Q: What surface of the target does this nanobody cover?

A: The target is a bacterial RelE/ParE family toxin from a type II toxin-antitoxin system. The covered patch spans an N-terminal strand, the loop and helix after it, and the C-terminal end, mixing glutamates with aromatic and aliphatic side chains. Every structure and binding effect here comes from computation rather than experiment.

Q: The target sequence is: MNYTIEYYSEEVRLEVDQLPMGMRVRYQHLVERMEIYGSNLGEPHTSPFGDGLFELRIKGSDGIARVFYCTLTGKRIVMLHSFIKKTQKTPSAERKKAETRMKEVKHGW

The starting nanobody is: ELQLVESGGGLVQAGGSLTVSCAASGRGAGRNDAGWSRQAPGKERELVAGISGTNKITYADTVKGRFTISRDNAKNTLYLQMNSLKPEDTAMYYCAAQRLYRPDGEFDYWGQGTQVTVSG

Modelled complex:
């Protein structure tokens, strides 16, 4: 049984759809692998952030797209928040947004 | 868990109006896609009206200009205002929603339905 990709909201899906074309193609390929192999594709593609939060990284010519996600029971992977960053360090505001959404998704509304 | 309860159905004369509503227990019903479907006896269930998480509205051709979908997120309630009702609108009306957004557009949760009967 394959894993299912879900999104916190339609807006999060639109954030990914608005990535530069090269990044969108790479995102789609990585998501297809996640559907088969699960949430952990390993470095350099995915890394854990603690407390069940994960980051998907998609390298492009002008930076790295970063997509925070978490997992739910039943082989469900939920994309929580995305942004493009040219540096290695994730701003605390982006991480906090993803953490807030993760708590909401995992513990009900 | 998210639960959906429809109300407001009943018997209405052709040409009349009726509003059905759908109350959600819990949060999240207004974040993502929601809608109304109907099923008449012996027929397949059909989507009547939908409202997306970004408030994009769609209607089936058979109800365009007569039905209006709306949502009050403060009350976690979805509405369907039905005007100029016809006997062929007679059906069980179900509300449905997504808690999380899925690209395939399927709804996760369904109510038990409310009967709308149009006579005349």
């Amino acid at each position: 049984m394959n894993y299912t990709i879900e999104y916190y909201s339609e807006e999060v899906r639109l954030e990914v759809d608005q990535l530069p074309m090269g990044m969108r193609v790479r995102y789609q390929h990585l998501v297809e692998r996640m559907e088969i192999y699960g949430s952990n594709l390993g470095e350099p593609h995915t890394s854990p952030f603690g407390d069940g939060l994960f980051e998907l990284r998609i390298k492009g010519s002008d930076g790295i797209a970063r997509v925070f996600y978490c997992t739910l029971t039943g082989k469900r992977i939920v994309m929580l928040h995305s942004f493009i960053k040219k540096t290695q360090k994730t701003p605390s505001a982006e991480r906090k947004k993803a953490e807030t959404r993760m708590k909401e998704v995992k513990h009900g509304w | 868990e998210l639960q959906l309860v429809e109300s407001g159905g009943g018997l209405v004369q052709a040409g009349g109006s009726l509003t059905v509503s759908c109350a959600a227990s819990g949060r999240g019903a207004g974040r993502n896609d929601a809608g109304w479907s109907r099923q008449a006896p012996g027929k397949e269930r059909e989507l009547v009206a939908g409202i997306s998480g970004t408030n994009k509205i769609t209607y089936a051709d058979t109800v365009k200009g007569r039905f209006t979908i709306s949502r009050d997120n403060a009350k976690n309630t979805l509405y369907l205002q039905m005007n100029s009702l016809k006997p062929e609108d007679t059906a069980m009306y179900y509300c449905a929603a997504q808690r999380l957004y899925r690209p395939d557009g399927e709804f996760d949760y369904w109510g038990q339905g409310t009967q709308v009967t149009v006579s005349g």

How do they meet?

A: Mostly through the nanobody's CDR1 and CDR3 loops, with CDR2 beside target Glu10. Numbering is sequential along each chain, not an antibody scheme. Each variant edits the incumbent, the best nanobody so far, and is compared with it.

Q: What comes of Arg27 to Asn, Gly28 to Asp and Asn32 to Asp?

A: Predicted binding is reduced. In the incumbent, Arg27 rests against target Trp109, Gly28 grazes it, and Asn32 hydrogen-bonds to the target backbone at Tyr8 and Glu10. The variant has no reliable placement, so its contacts are unknown, but extra acids may suit this glutamate-rich patch poorly.

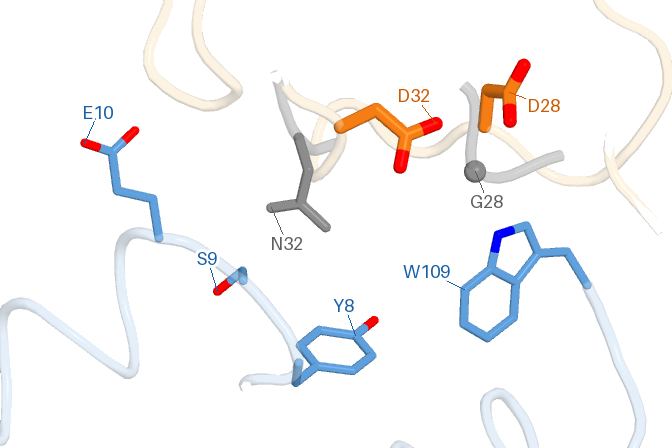
Asn32 to Asp and Gly28 to Asp are overlaid on the incumbent's pose, old side chains gray and new orange, with target Tyr8, Glu10 and Trp109 blue. Dashes in these pictures mark polar contacts in a single prediction; some don't hold up in repeat predictions, and the text doesn't count them.

Q: And Gly28 to Ser, Leu100 to Gln and Arg102 to Phe?

A: Computed binding goes down. Leu100 normally sits against target Glu6, Val78 and Val105, while Arg102 forms a salt bridge with that glutamate. The new arrangement is uncertain, though the edits remove both a hydrophobic side chain and a complementary charge.

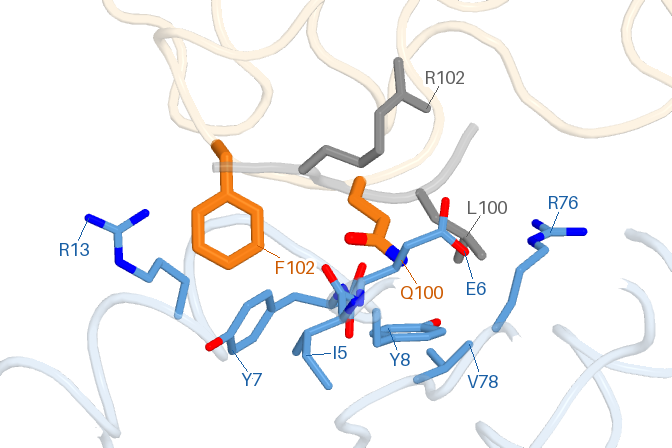
Leu100 to Gln and Arg102 to Phe are overlaid near target Glu6 and Val78.

Q: What if Ser52, Tyr101 and Arg102 all go to Asn?

A: Predicted affinity falls. Ser52 only brushes target Glu10, but Tyr101 lies against target Tyr7, Ser9, Glu10 and Arg13. No dependable pose emerges; losing the ring or Arg102's charge could each matter.

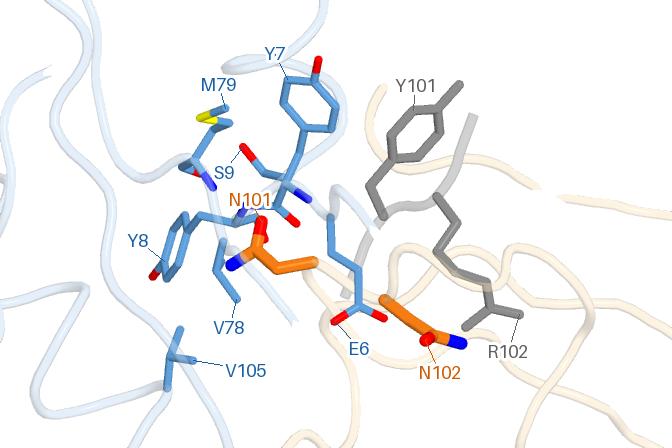
Tyr101 to Asn and Arg102 to Asn are overlaid near target Glu6, Tyr7 and Ser9.

Q: What about Asn32 to Asp alone?

A: It lowers predicted binding. The variant's contacts are unresolved, but Asp cannot donate side-chain hydrogen bonds as Asn can, and would bring negative charge near target Glu10.

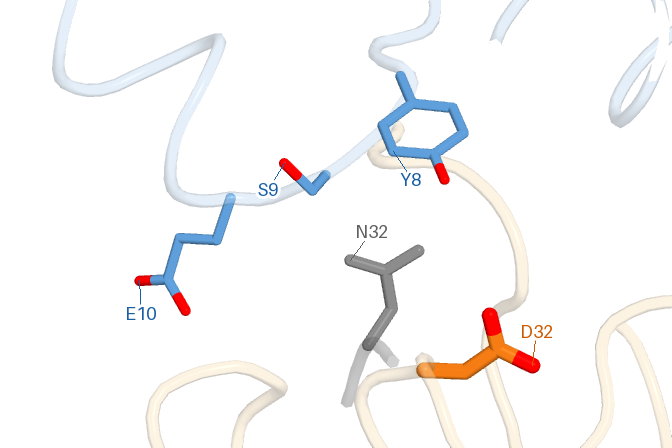
Asn32 to Asp is overlaid near target Tyr8, Ser9 and Glu10.

Q: How do Arg27 to His, Tyr101 to Arg and Arg102 to Tyr fare?

A: Together they reduce predicted affinity. With no trustworthy pose, one can only infer that moving the positive charge along by one position fails to replace the original ring packing and salt bridge to target Glu6. The His edit may also contribute.

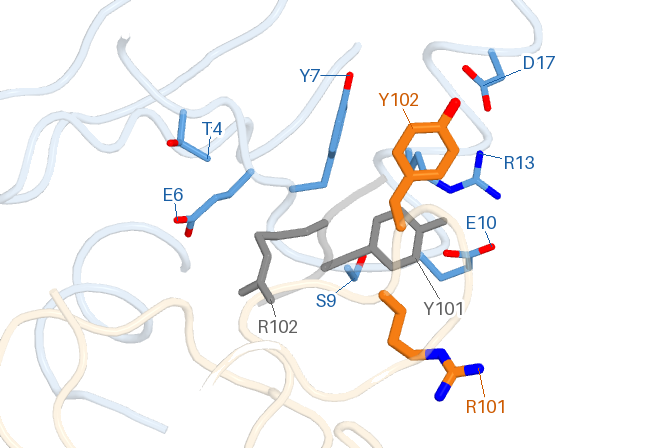
Tyr101 to Arg and Arg102 to Tyr appear with target Glu6, Tyr7 and Glu10.

Q: And Arg27 to Trp, Asn32 to Lys and Arg99 to Gln?

A: Computed binding drops. The incumbent's Arg99 hydrogen-bonds to target Val105's backbone and, like Arg27, leans on target Trp109. The replacements cannot be placed confidently, but Lys may be too long to reproduce Asn32's hydrogen bonds.

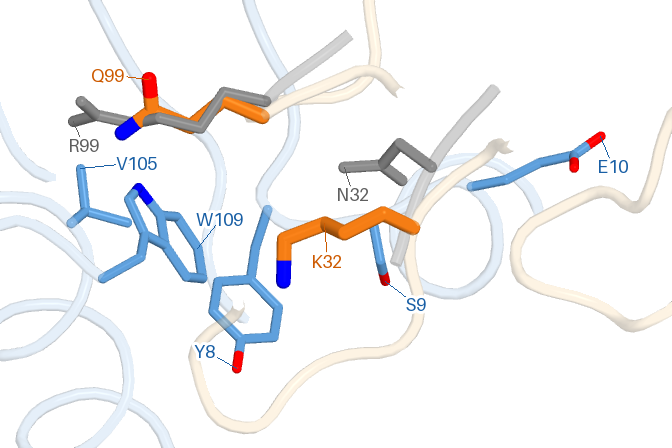
Arg99 to Gln and Asn32 to Lys appear with target Tyr8, Val105 and Trp109.

Q: What follows from Arg27 to Asn, Arg31 to Leu and Leu100 to Ala?

A: A fall in predicted affinity. Arg31 hydrogen-bonds to target Tyr8 and pairs with target Glu104, which a leucine side chain cannot do. Ala would also offer the target's valines less surface, although the actual geometry is unsettled.

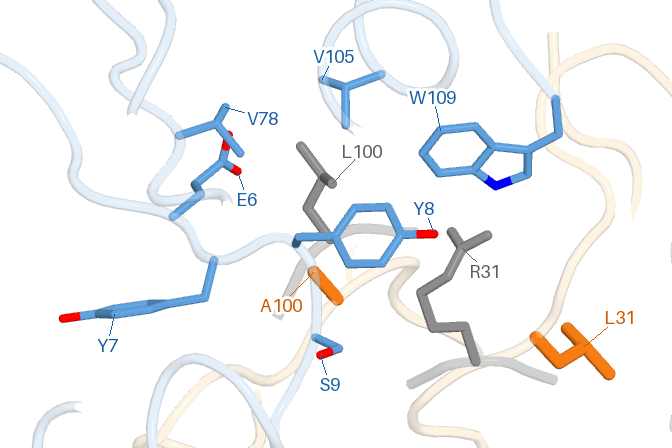
Leu100 to Ala and Arg31 to Leu are overlaid near target Tyr8, Val78 and Val105.

Q: What does Gly28 to Asn do?

A: Predicted binding is essentially unchanged, and the incumbent stays. Gly28 hardly meets target Trp109, so there may be little to lose, but the variant's pose is uncertain.

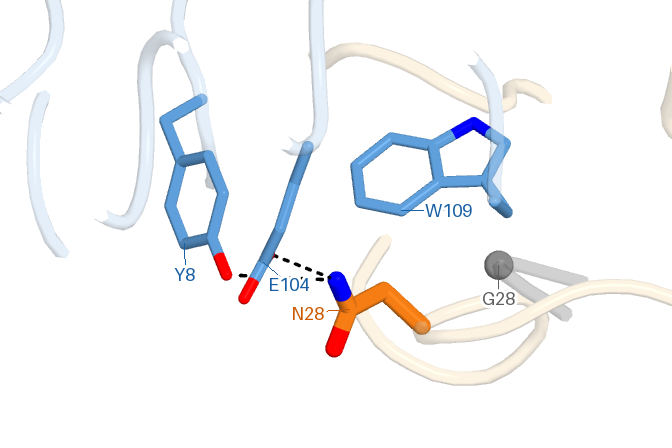
Gly28 to Asn appears with target Tyr8, Glu104 and Trp109.

Q: And Gly28 to Pro, Ser52 to Arg and Leu100 to Glu?

A: Computed binding goes down. Of the original residues, only Leu100 makes substantial contact. An acid there would plausibly be unwelcome beside target Glu6 and the valines, though no firm pose supports this and the other edits may share the blame.

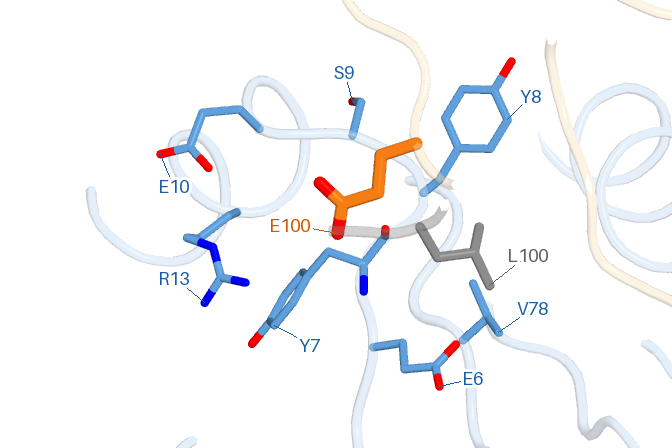
Leu100 to Glu appears with target Glu6, Tyr8 and Val78.

Q: How does Pro103 to Leu fare?

A: Predicted affinity declines. Pro103 rests on target Tyr7, whereas Leu's position is unclear. Proline restricts the backbone, so it may help hold CDR3 in shape.

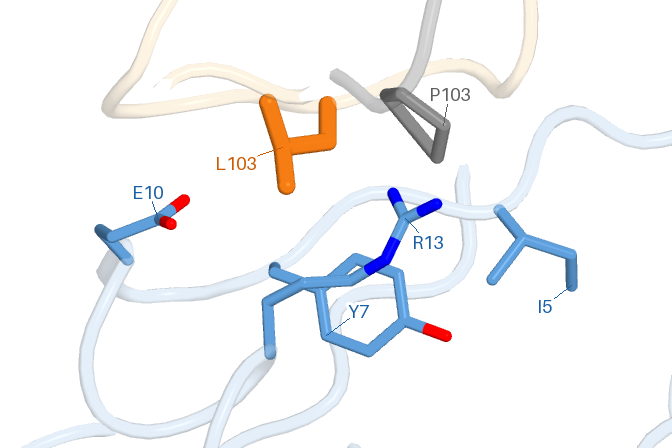
Pro103 to Leu appears with target Ile5, Tyr7 and Arg13.

Q: And Gly53 to Ala?

A: Predicted binding is reduced. Gly53 only skims target Glu10 and the variant lacks a clear pose, so contacts do not explain this.

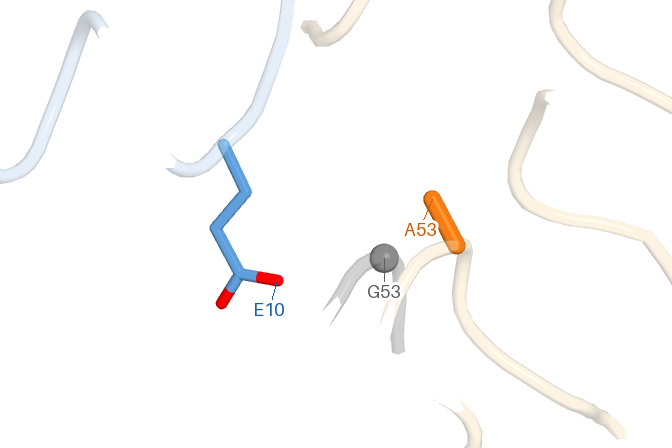
Gly53 to Ala appears with target Glu10.

Q: What about Leu100 to Lys, Tyr101 to Arg and Pro103 to Asp?

A: The combination lowers computed binding. Side chains that fit against the target's valines and Tyr7 all become charged. Lost packing is a reasonable guess, with the new contacts undetermined.

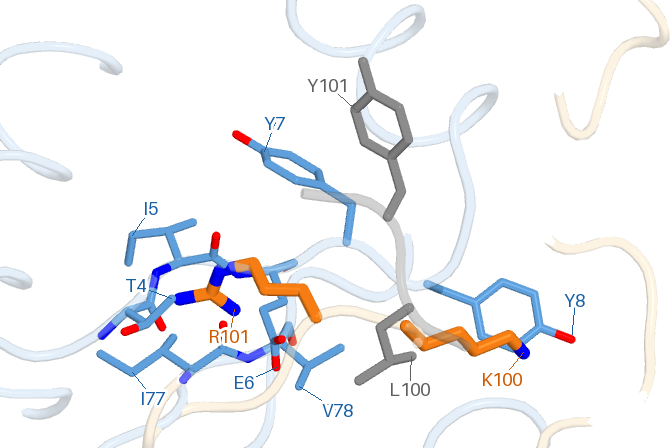
Tyr101 to Arg and Leu100 to Lys are overlaid near target Glu6, Tyr7 and Val78.

Q: What does Arg31 to Leu do by itself?

A: Predicted affinity falls. Besides its polar bonds, Arg31 lies along target Tyr8, Ser9 and Trp109. Leu is not reliably located, but the result suggests that hydrophobic bulk cannot substitute for arginine's reach and charge.

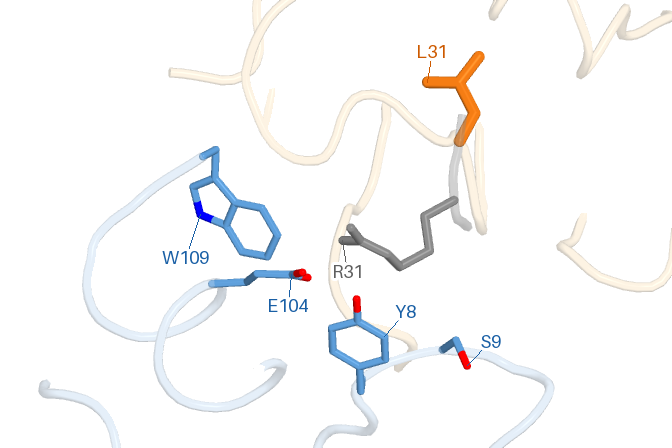
Arg31 to Leu appears with target Tyr8, Ser9, Glu104 and Trp109.

Q: And Tyr101 to Asn by itself?

A: Computed binding decreases. Tyr101's backbone hydrogen bond to target Tyr7 is in principle open to Asn too, so the missing ring is the likelier cause, though the resulting pose is in doubt.

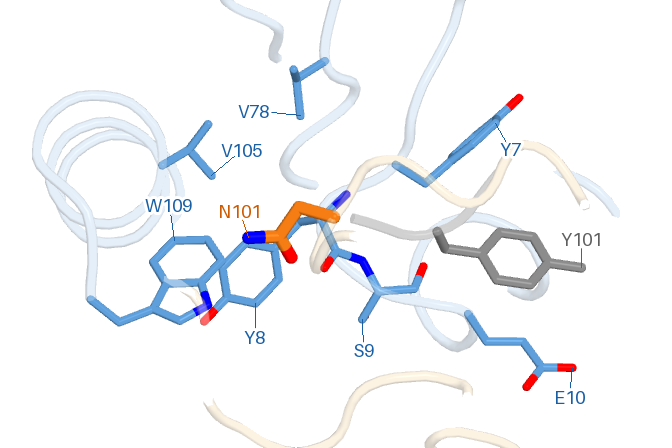
Tyr101 to Asn is overlaid near target Tyr7, Ser9 and Glu10.

Q: What about Arg27 to Gln?

A: Predicted binding is improved, and this variant becomes the incumbent. Where Arg27 leans on target Trp109, Gln27 settles against target Glu104 and Gly108. The shorter, neutral side chain may fit comfortably at the end of that helix.

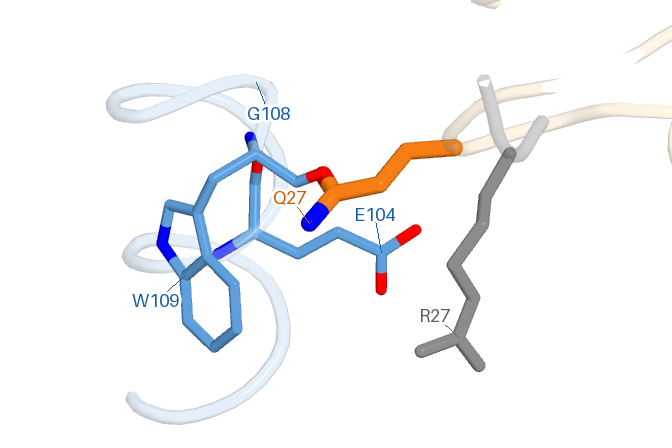
Arg27 to Gln appears with target Glu104, Gly108 and Trp109.

Q: With Gln27 in place, what does Gly28 to Asn do?

A: This time predicted affinity falls. Gly28 now lightly touches target Glu104, and Asn has no dependable placement. The contacts leave the loss unexplained, but an edit's effect can evidently depend on its neighbours.

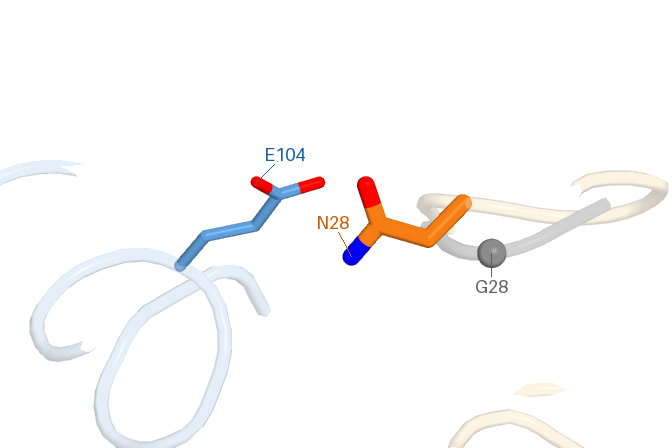
Gly28 to Asn appears with target Glu104.

Q: And Arg31 to Phe, Tyr101 to Arg and Pro103 to Asp?

A: Computed binding goes down sharply. The edits remove the charge that pairs with target Glu104 and both rings lying against target Tyr7 and Arg13. No convincing pose results, but these losses probably compound.

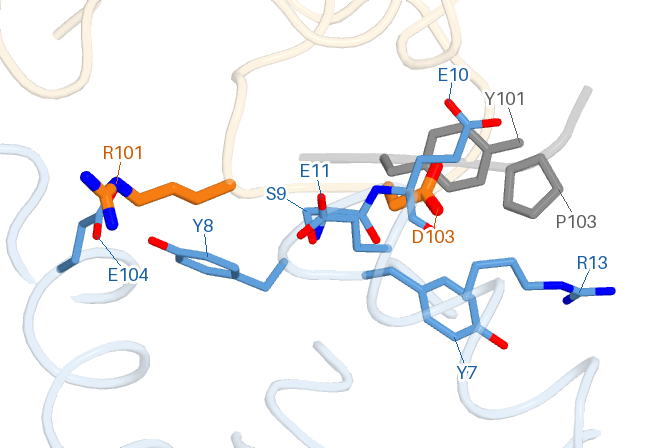
Tyr101 to Arg and Pro103 to Asp are overlaid near target Tyr7, Glu10 and Arg13.

Q: How do Gln27 to Arg, Gly30 to Phe and Thr54 to Val fare?

A: Predicted affinity rises greatly, making this the incumbent. The restored Arg27 lies against target Trp109 and adds a backbone-to-backbone hydrogen bond with it. Val54 keeps Thr54's packing against target Glu10 but loses its backbone hydrogen bond, while Phe30, like Gly30, has no steady target contact.

Elsewhere, the nanobody's Asn32 gains contact with target Ser9, and its Arg99 is no longer near the like charge of target Arg76. Phe30 might act by shaping CDR1, but no single edit can be credited.

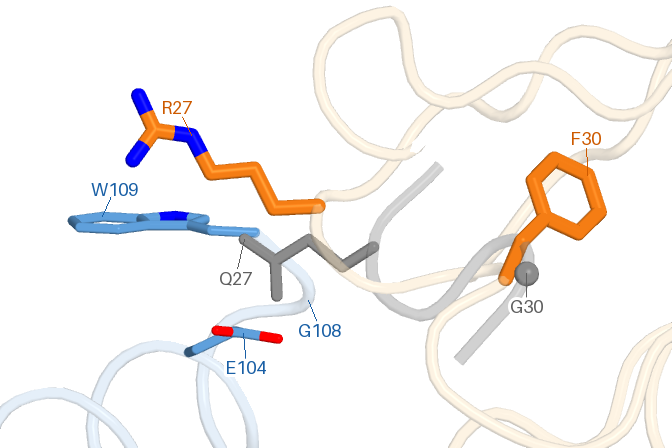
Gln27 to Arg and Gly30 to Phe appear with target Glu104, Gly108 and Trp109.

Q: And Arg99 to Val, Leu100 to Phe and Arg102 to Ser?

A: Predicted binding is greatly reduced. Val99 meets target Trp109, where Arg99 makes only glancing contacts, and Phe100 keeps Leu100's partners while adding target Leu72, Arg76 and Trp109. However, Ser102 loses the salt bridge to target Glu6, and the nanobody's Arg27 no longer rests on Trp109. The added hydrophobic contact apparently fails to compensate, though the edits' effects cannot be separated.

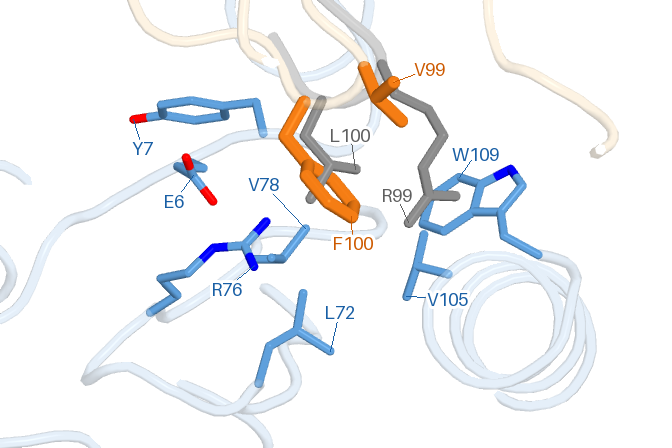
Leu100 to Phe and Arg99 to Val appear with target Leu72, Arg76, Val78 and Trp109.

Q: Which design is best overall?

A: The one carrying Gly30 to Phe and Thr54 to Val, with position 27 back at Arg. Its predicted binding is far better than the start's, and its modelled interface is moderately confident.

Its sequence is: ELQLVESGGGLVQAGGSLTVSCAASGRGAFRNDAGWSRQAPGKERELVAGISGVNKITYADTVKGRFTISRDNAKNTLYLQMNSLKPEDTAMYYCAAQRLYRPDGEFDYWGQGTQVTVSG

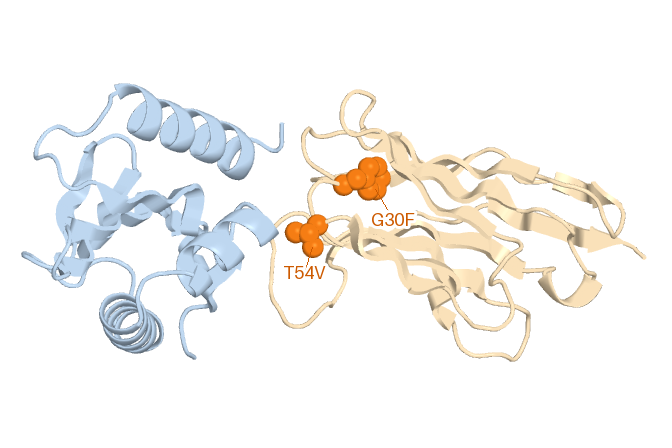
The whole complex shows the target pale blue and the nanobody pale orange, with its Phe30 and Val54 side chains as orange spheres.

Q: So what does this target want from a binder?

A: In CDR1, the predictions favor Arg31, long and positive, reaching target Tyr8 and Glu104, and Asn32, a neutral amide bonding to the target backbone. In CDR3 they favor Tyr101's ring against the target's Tyr7 to Arg13 stretch. Single edits support all three, along with keeping Pro103 and Gly53, perhaps for loop shape.

Combined edits suggest an aliphatic Leu100 against target Val78 and Val105, and a positive Arg102 opposite target Glu6. Binder position 27 accommodates Gln or Arg, depending on context, while Phe30 and Val54 are supported only together, alongside Arg27.

The predictions disfavor adding acids near the target's glutamates, removing the ring at binder position 101, and trading salt bridges for hydrophobic bulk.